Fitting a nanobody to a charged helical surface

How does a protein grip a surface where acidic side chains, an arginine and patches of hydrocarbon lie side by side? Charged groups give up water reluctantly and need polar partners in return, while their oily neighbors are best covered by something equally oily. That is the problem posed by a largely helical site on our target, a transcriptional regulator from Verrucomicrobiota, and our binder is a nanobody of 118 residues. All the structures here are computed, so every effect on binding is a prediction and none is a measurement.

The target sequence: MAHKIRLKKVTIVGERVLYDDLIDLLKRHHVSGWTAKNVIGEGSRGVHASDWEGSNTQIYTLVTEQIADAIMDEIAALYFENWSVVVYSQDVEVLRGNKYQAQ

The starting nanobody: QVQLVESGGGLVQAGGSLRLSCAASGSVISRNPVGWYRQAPGKQRDFLAVIQSSGNPTYADSVKGRFTISRDNAKNTAYLQMNSLKVEDTAVYYCAAIPLGRPSSTYWGQGTQVTVSS

Predicted starting complex, target first:
Amino acid sequence: MAHKIRLKKVTIVGERVLYDDLIDLLKRHHVSGWTAKNVIGEGSRGVHASDWEGSNTQIYTLVTEQIADAIMDEIAALYFENWSVVVYSQDVEVLRGNKYQAQ
Amino acid sequence: QVQLVESGGGLVQAGGSLRLSCAASGSVISRNPVGWYRQAPGKQRDFLAVIQSSGNPTYADSVKGRFTISRDNAKNTAYLQMNSLKVEDTAVYYCAAIPLGRPSSTYWGQGTQVTVSS
């Protein structure tokens, strides 16, 4: 019988130029892995900032609640003032979830 | 090849205070946001605080009210003032300078040990 573990899925959507910065942020938190894709969208950034109509990256990772809170705090601290970045979390259940729980 | 250097760690009794410093040559600290992190043996790295190059600070909930991050851009230095220390604050503390909006990596220090005894 498969063992389910409850985790948080943290999703970050930001400007594509931030891809490396956002991955580095996840690495600072020692996440076990991430998934990313290029997406297209439109959103508020405030001023006349972008030449392009919203080339974005969507990145997600599966983490514990404590790590999810830390990631979201740091994203808000670094990006919300000057960049178009959205971050949110969702409760998920995963199989083999122990590989996402660092000790 | 830029190296950040933390200092100010050591042994302190619970309830005490320490001030950590993070210094570098050049302008890497003065030009970028600076973050403080910690890692205890066998635990994941914790985010503690970050200060924008403009001086605007943000804190993790776990340390809000006890820790204060600051910077002195003229000295290319950042600080973490830690008050009301608890045994669970024992860890290696790291500073990082975090360039944004370009392909670049975080500049890390080597870490400084903080040990809080009861």

Residues are numbered sequentially along each chain, without an antibody numbering scheme. Changes are always in the binder, and each variant is compared with the parent sequence, meaning the best design up to that point.

Does Asn56Ser hurt or help binding to the target? Neither, as predicted: the variant fares about the same. The binder's Asn56, in CDR2, only grazes the target's Glu81, and the shorter serine does likewise. Exchanging one small polar group for another at the fringe of the interface seems to matter little, and the parent sequence keeps its asparagine.

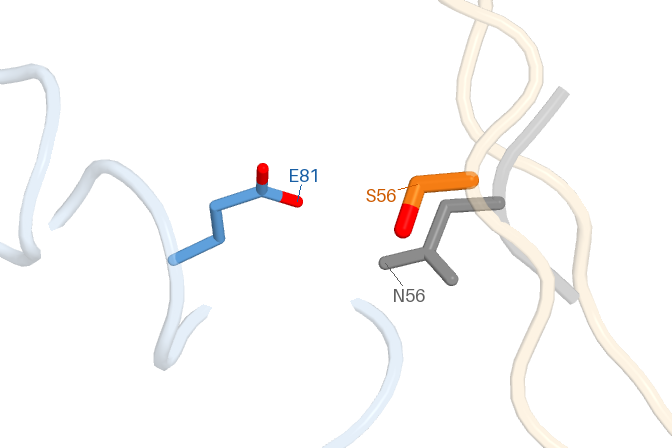
Asn56Ser beside the target's Glu81, with the old side chain in gray, the new one in orange and the target in blue, as in all the close-ups. These views use one predicted model apiece and draw its polar contacts as dashes; the text follows the consensus of the predictions, so the two can differ.

Up, down or flat: where does Thr106Tyr send predicted binding? Down. The binder's Thr106, in CDR3, hydrogen bonds to the target's Asp24 and Arg28, whereas the tyrosine variant cannot be placed on the target with confidence. Tyrosine also has a hydroxyl, but carries it at the far end of a rigid ring, probably too far out to serve the same partners. Threonine stays.

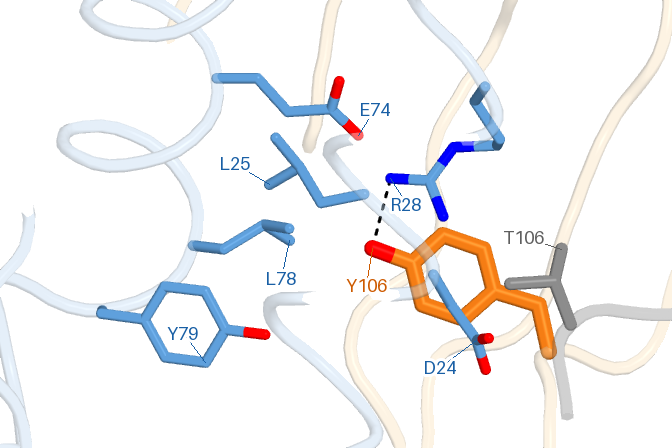
Thr106Tyr with the target's Asp24, Leu25, Arg28, Glu74, Leu78 and Tyr79.

Does the Ile98Gln variant gain or lose affinity? It is predicted to lose affinity. The binder's Ile98, in CDR3, rests against the target's Arg28 and Leu78, and with glutamine the model finds no dependable arrangement of the complex. Arginine has a hydrocarbon stem beneath its charged tip, so together with leucine it can offer a greasy surface, which a polar amide presumably suits less well. We keep isoleucine.

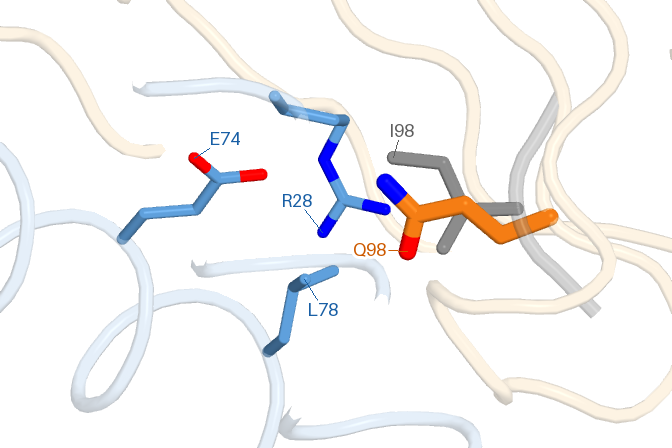
Ile98Gln, laid onto the parent's pose, with the target's Arg28, Glu74 and Leu78.

Does Gln52Lys + Arg102Gly + Thr106Ser cost us anything in binding? No, the prediction is a gain, and this variant becomes the parent sequence. In CDR2, the binder's Gln52 hydrogen bonds to the backbone of the target's Ala77 and Leu78; lysine trades that for a salt bridge with the target's Glu81. In CDR3, Arg102 only brushes the target's Asp21, while glycine makes a backbone hydrogen bond to it. Serine at 106 preserves threonine's bonds to the target's Asp24 and Arg28 and adds one from its backbone to Asp24.

Meanwhile the binder's Val50 eases away from the target's Ala77. Smaller side chains may let CDR3 settle closer to the acidic residues, but the changes arrive together and we cannot credit any one of them.

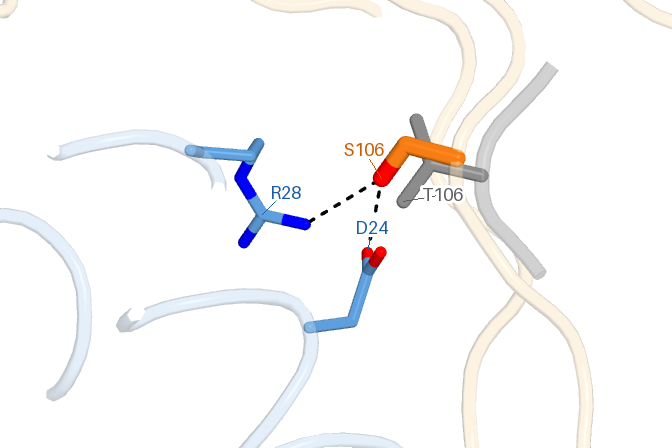
Thr106Ser with the target's Asp24 and Arg28.

Does Ile98His undermine what the parent sequence does well? Yes, severely, according to the prediction. Isoleucine's contact with the target's Arg28 and Leu78 gives way to a complex too uncertain to interpret. Histidine is flat and polar, and likely a poor substitute for a branched hydrocarbon on this surface. The change is dropped.

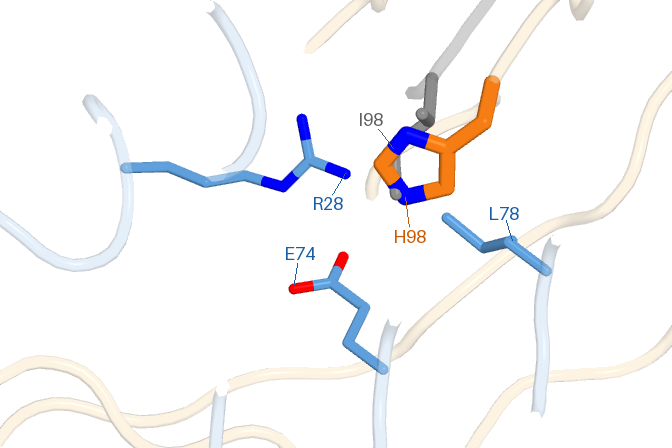
Ile98His with the target's Arg28, Glu74 and Leu78.

Is Ser106Ile a help or a hindrance? It hurts predicted binding badly. The binder's serine hydrogen bonds to the target's Asp24 and Arg28, and the isoleucine variant has no reliable placement. Isoleucine removes the hydroxyl and brings extra hydrocarbon up to charged groups, and either could be responsible. Serine remains.

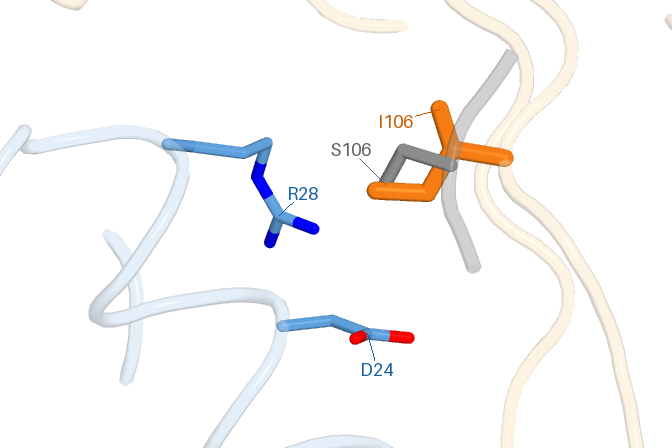
Ser106Ile with the target's Asp24 and Arg28.

With Ser54Asp, does binding go up, go down or stay flat? Up, in the prediction, and the aspartate joins the parent sequence. Neither the old serine nor the new aspartate at this CDR2 position holds a lasting contact with the target. The contacts therefore do not explain the gain, and it is hardly what we would expect from adding negative charge against an acidic site.

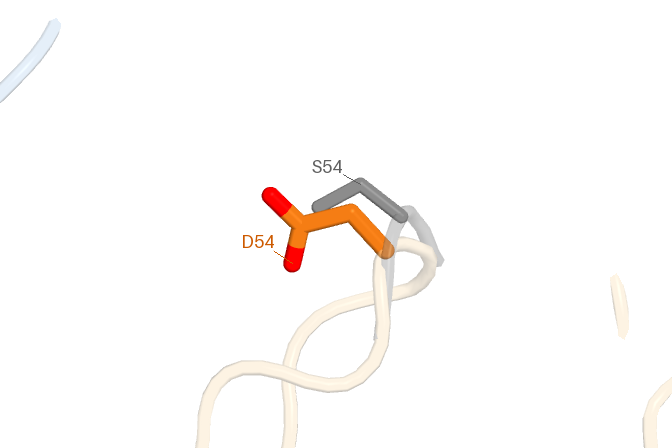
Ser54Asp, with no target residue close enough to be drawn.

Is affinity gained or lost with Ser106Gln? A great deal is predicted to be lost. Serine's bonds to the target's Asp24 and Arg28 have no counterpart we can trust, since the variant's position on the target is uncertain. Glutamine can both donate and accept hydrogen bonds, so polarity alone appears insufficient; its amide probably reaches beyond the spot that a short hydroxyl fills. The parent sequence stands.

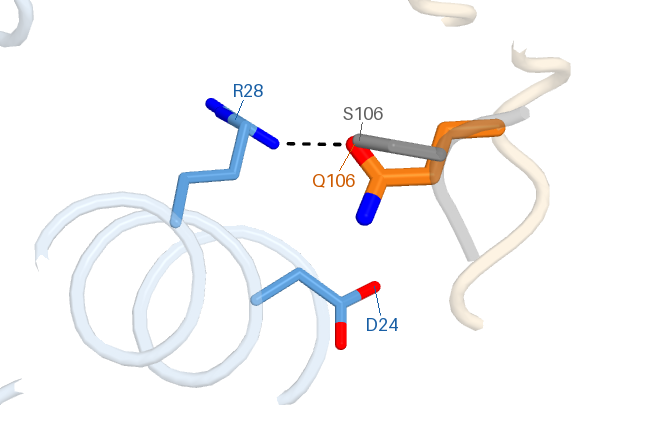
Ser106Gln with the target's Asp24 and Arg28.

Is there a price in binding for Ile98Pro? Yes, the predicted loss is large. Where isoleucine lies against the target's Arg28 and Leu78, proline leaves the model without a convincing complex. Proline is nonpolar, but it has less reach, lacks a backbone NH and restricts the chain near the start of CDR3. With glutamine and histidine also faring poorly, we can infer that the position needs isoleucine's shape as well as its oiliness, and we retain it.

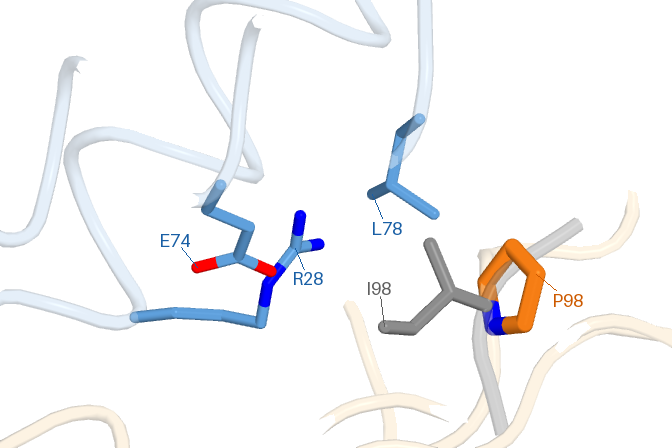
Ile98Pro, laid onto the parent's pose, with the target's Arg28, Glu74 and Leu78.

Does Ser104Leu weaken what the parent sequence has achieved? No, it is predicted to build on it, and leucine is carried forward. Neither side chain at this CDR3 position engages the target steadily, and elsewhere the binder's framework Arg45 loses a hydrogen bond to the target's His30. An effect on the loop's own shape is conceivable, but the contacts leave this improvement unexplained.

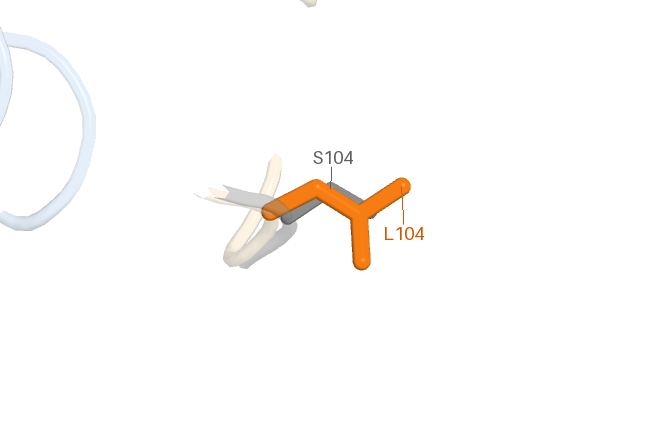
Ser104Leu, with no target residue near enough to appear.

Does Pro33Gln + Lys52Ile + Leu100Thr help or hurt? It hurts greatly in the prediction, and the set is discarded. In the parent sequence, Pro33 in CDR1 leans on the target's Leu78, Lys52 pairs with the target's Glu81, and Leu100 in CDR3 nestles against the target's Leu78, Tyr79 and Trp83. The variant cannot be positioned with any assurance. It puts polar groups at nonpolar contacts and hydrocarbon at a charged one, so each change is a plausible cause and none can be singled out.

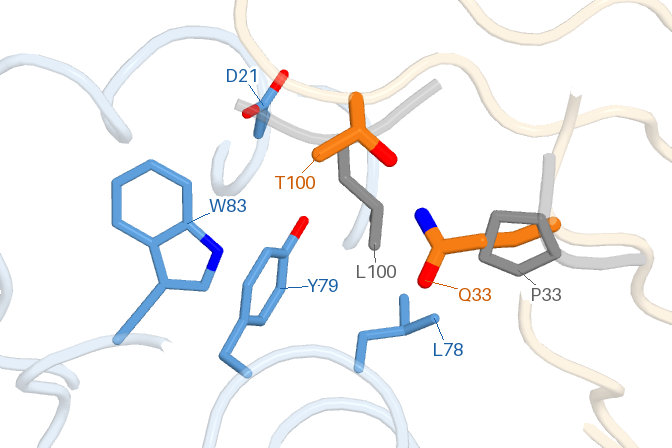
Leu100Thr and Pro33Gln with the target's Asp21, Leu78, Tyr79 and Trp83.

Which way does Ser106Ala move binding: up, down or not at all? The prediction is down. Alanine keeps the backbone hydrogen bond to the target's Asp24, but loses the side-chain bonds to the target's Asp24 and Arg28. Because alanine is simply serine without its hydroxyl, this comparison suggests that the hydroxyl itself contributes. The loss is milder than with isoleucine or glutamine, so being small seems to count too. We stay with serine.

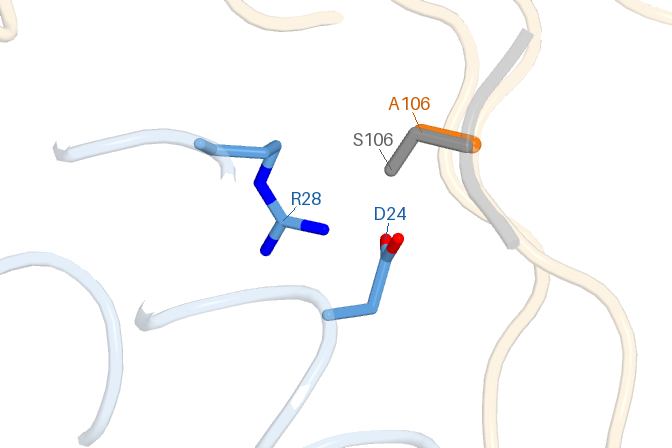
Ser106Ala with the target's Asp24 and Arg28.

Does the Lys52Gln + Pro103Gly + Ser105Gly variant gain affinity or lose it? It loses heavily in the prediction and is set aside. Restoring glutamine at 52 exchanges the salt bridge with the target's Glu81 for the earlier hydrogen bonds to the backbone of the target's Ala77 and Leu78. In CDR3, Pro103 only skims the target's Asp20, whereas glycine bonds through its backbone to the target's Asp21. Position 105 stays in faint contact with the target's Asp24.

Farther along the loop, the binder's Leu100 loses touch with the target's Trp83, and the binder's Ser106 loses its backbone bond to the target's Asp24. The added glycines may loosen CDR3, though we cannot separate that from the missing salt bridge.

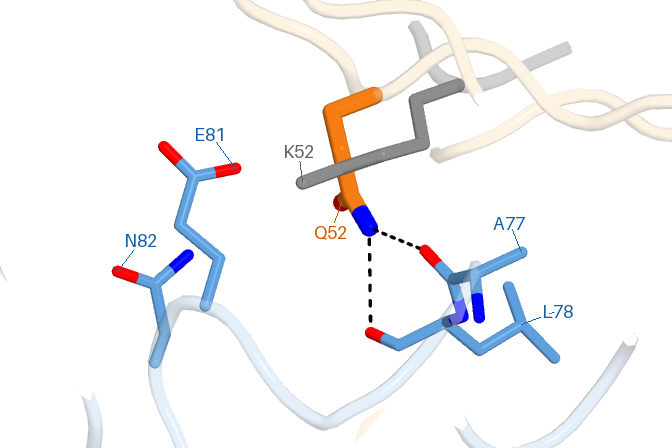
Lys52Gln with the target's Ala77, Leu78, Glu81 and Asn82.

Do we give up any binding with Arg31Ile + Gly102Arg + Ser105Arg? Yes, a large amount is predicted to go, and no trustworthy complex emerges. In the parent sequence, Arg31 in CDR1 has no persistent target contact, Gly102 bonds through its backbone to the target's Asp21, and Ser105 lightly touches the target's Asp24. Arginines might seem natural partners for those aspartates, but their bulk may disturb a loop that approaches with its backbone. The starting design did accommodate Arg102, and the blame here cannot be apportioned. All three changes are dropped.

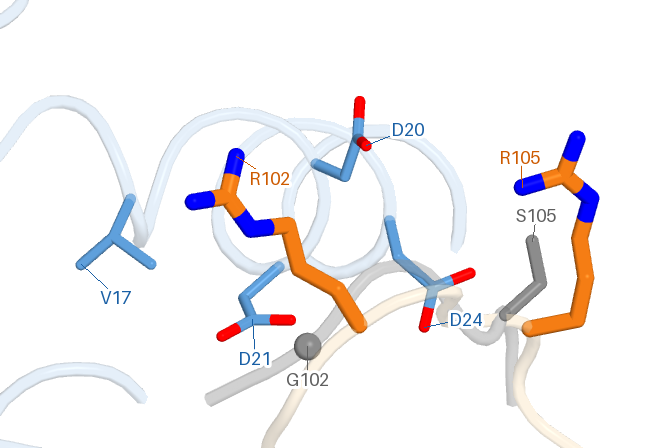
Gly102Arg and Ser105Arg with the target's Val17, Asp20, Asp21 and Asp24.

Does Gly101Glu undercut the parent sequence's hold on the target? Yes, the modeled hold is far weaker. The binder's Gly101, in CDR3, makes a backbone hydrogen bond to the target's Asp21, while glutamate keeps no stable contact. A side chain here may obstruct that close approach, and a negative one would also be repelled by the aspartate. The binder's Arg45 regains its bond to the target's His30, but that does not make up the difference, and glycine stays.

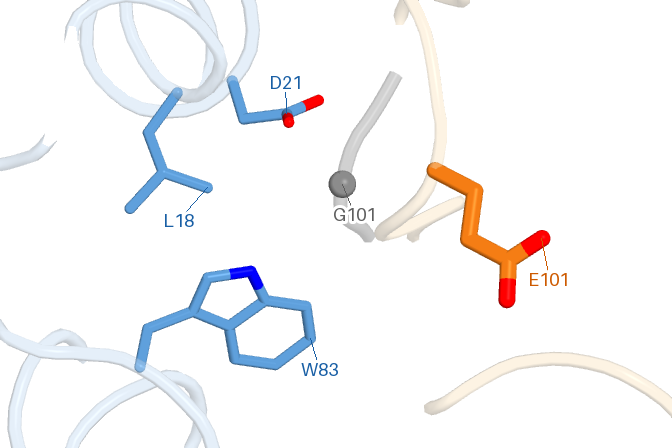
Gly101Glu with the target's Leu18, Asp21 and Trp83.

Is binding helped or hurt by Lys52Arg + Ser105Val + Ser106Asn? It is predicted to be hurt badly. The parent sequence has Lys52 paired with the target's Glu81, Ser105 just reaching the target's Asp24, and Ser106 bonded to the target's Asp24 and Arg28; how the variant would sit is unresolved. Arginine preserves the charge at 52, valine adds branched hydrocarbon beside an acid, and asparagine replaces the short hydroxyl. Earlier results make position 106 a suspect without establishing it as the cause. None of these changes is kept.

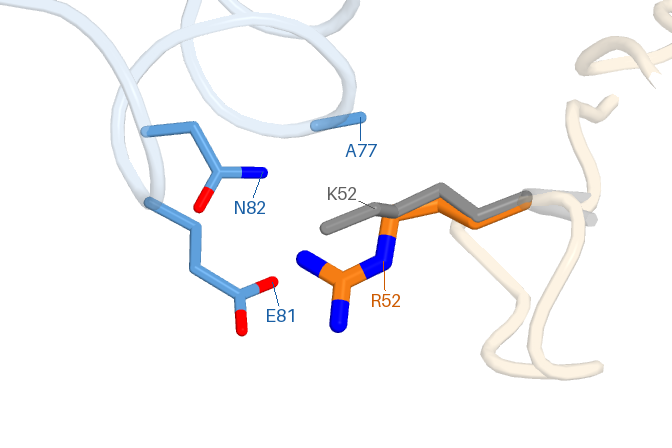
Lys52Arg, laid onto the parent's pose, with the target's Ala77, Glu81 and Asn82.

Up, down or flat for Val50Trp + Gly102Tyr + Ser106Trp? Sharply down, says the prediction. The binder's Val50, in CDR2, makes only glancing contact with the target's Ala77 and Leu78, while Gly102 bonds to the target's Asp21 and Ser106 to the target's Asp24 and Arg28. With large aromatic rings at all three positions, the model cannot settle on a way to bind. Crowding is a reasonable inference, though we cannot say which ring matters most. The parent sequence is unchanged.

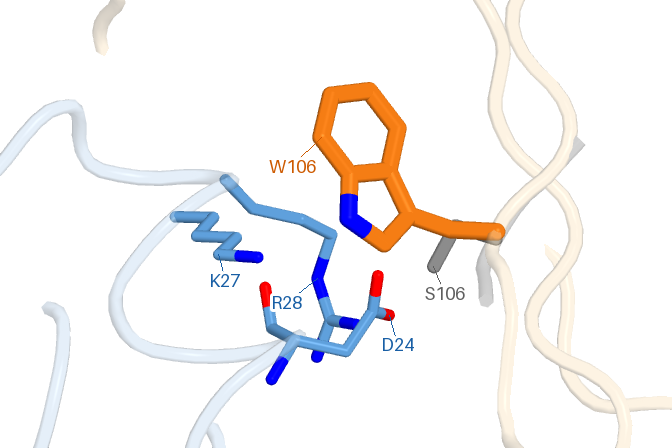
Ser106Trp, laid onto the parent's pose, with the target's Asp24, Lys27 and Arg28.

Does Leu100Asn bring a gain or a loss of affinity? A large predicted loss. The binder's leucine fits against the target's Leu78, Tyr79 and Trp83, and the asparagine variant yields no credible placement. The two side chains are similar in size and branching, which points to chemistry: an amide likely pays to shed its water and gets little back from this hydrophobic patch. Leucine is retained.

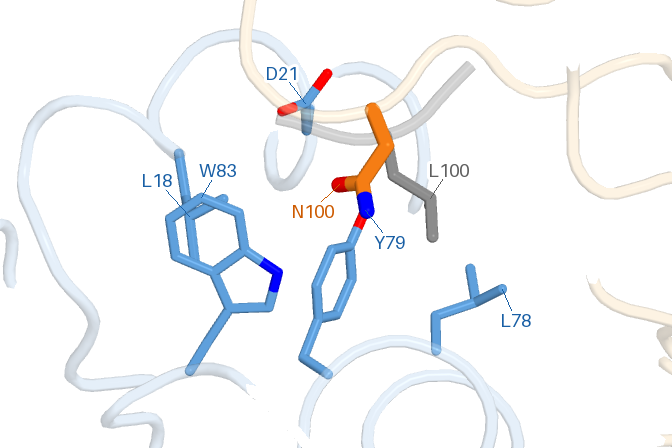
Leu100Asn with the target's Leu18, Asp21, Leu78, Tyr79 and Trp83.

The best design overall is thus the starting nanobody with Gln52Lys + Ser54Asp + Arg102Gly + Ser104Leu + Thr106Ser. Its predicted binding is far better than at the start, although its modeled interface is only moderately certain.

The final sequence: QVQLVESGGGLVQAGGSLRLSCAASGSVISRNPVGWYRQAPGKQRDFLAVIKSDGNPTYADSVKGRFTISRDNAKNTAYLQMNSLKVEDTAVYYCAAIPLGGPLSSYWGQGTQVTVSS

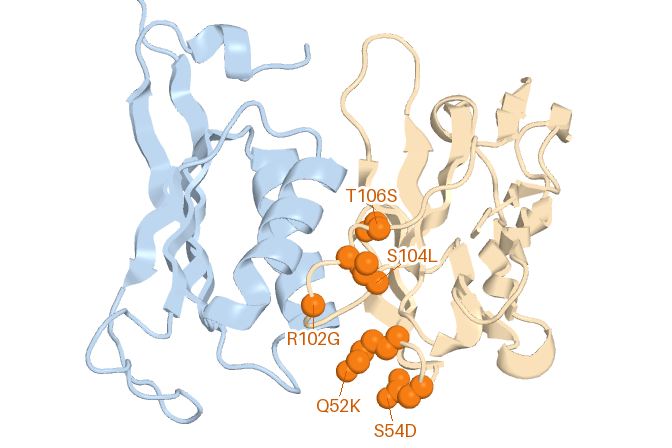
The whole final complex, with the target in pale blue, the binder in pale orange and the side chains that differ from the start as orange spheres.

What, then, does this target want from a binder? The predictions favor hydrophobic side chains at the binder's Ile98, against the target's Arg28 and Leu78, and at Leu100, against the target's Leu78, Tyr79 and Trp83. They favor a small hydroxyl at 106 for the target's Asp24 and Arg28, and glycine at 101 for a backbone approach to the target's Asp21. The binder's Gly102, also bonded to that aspartate, and Lys52, paired with the target's Glu81, belong to the favored design, though neither is tested alone.

Asp54 and Leu104 in the binder are favored for reasons the contacts do not reveal; Asp54 even ends up near the like charge of the target's Glu81. The binder's framework contributes modeled contacts that no change probes, including Tyr37 with the target's Arg28 and Glu74, Phe47 with the target's His29, Ala70 and Glu74, and Trp108 with the target's Arg28.

The predictions argue against polar side chains at the binder's 98 and 100, proline at 98, glutamate at 101, and either added bulk or a missing hydroxyl at 106. They favor a CDR3 that lays hydrocarbon on the target's oily patches and meets its aspartates with backbone and a short polar side chain.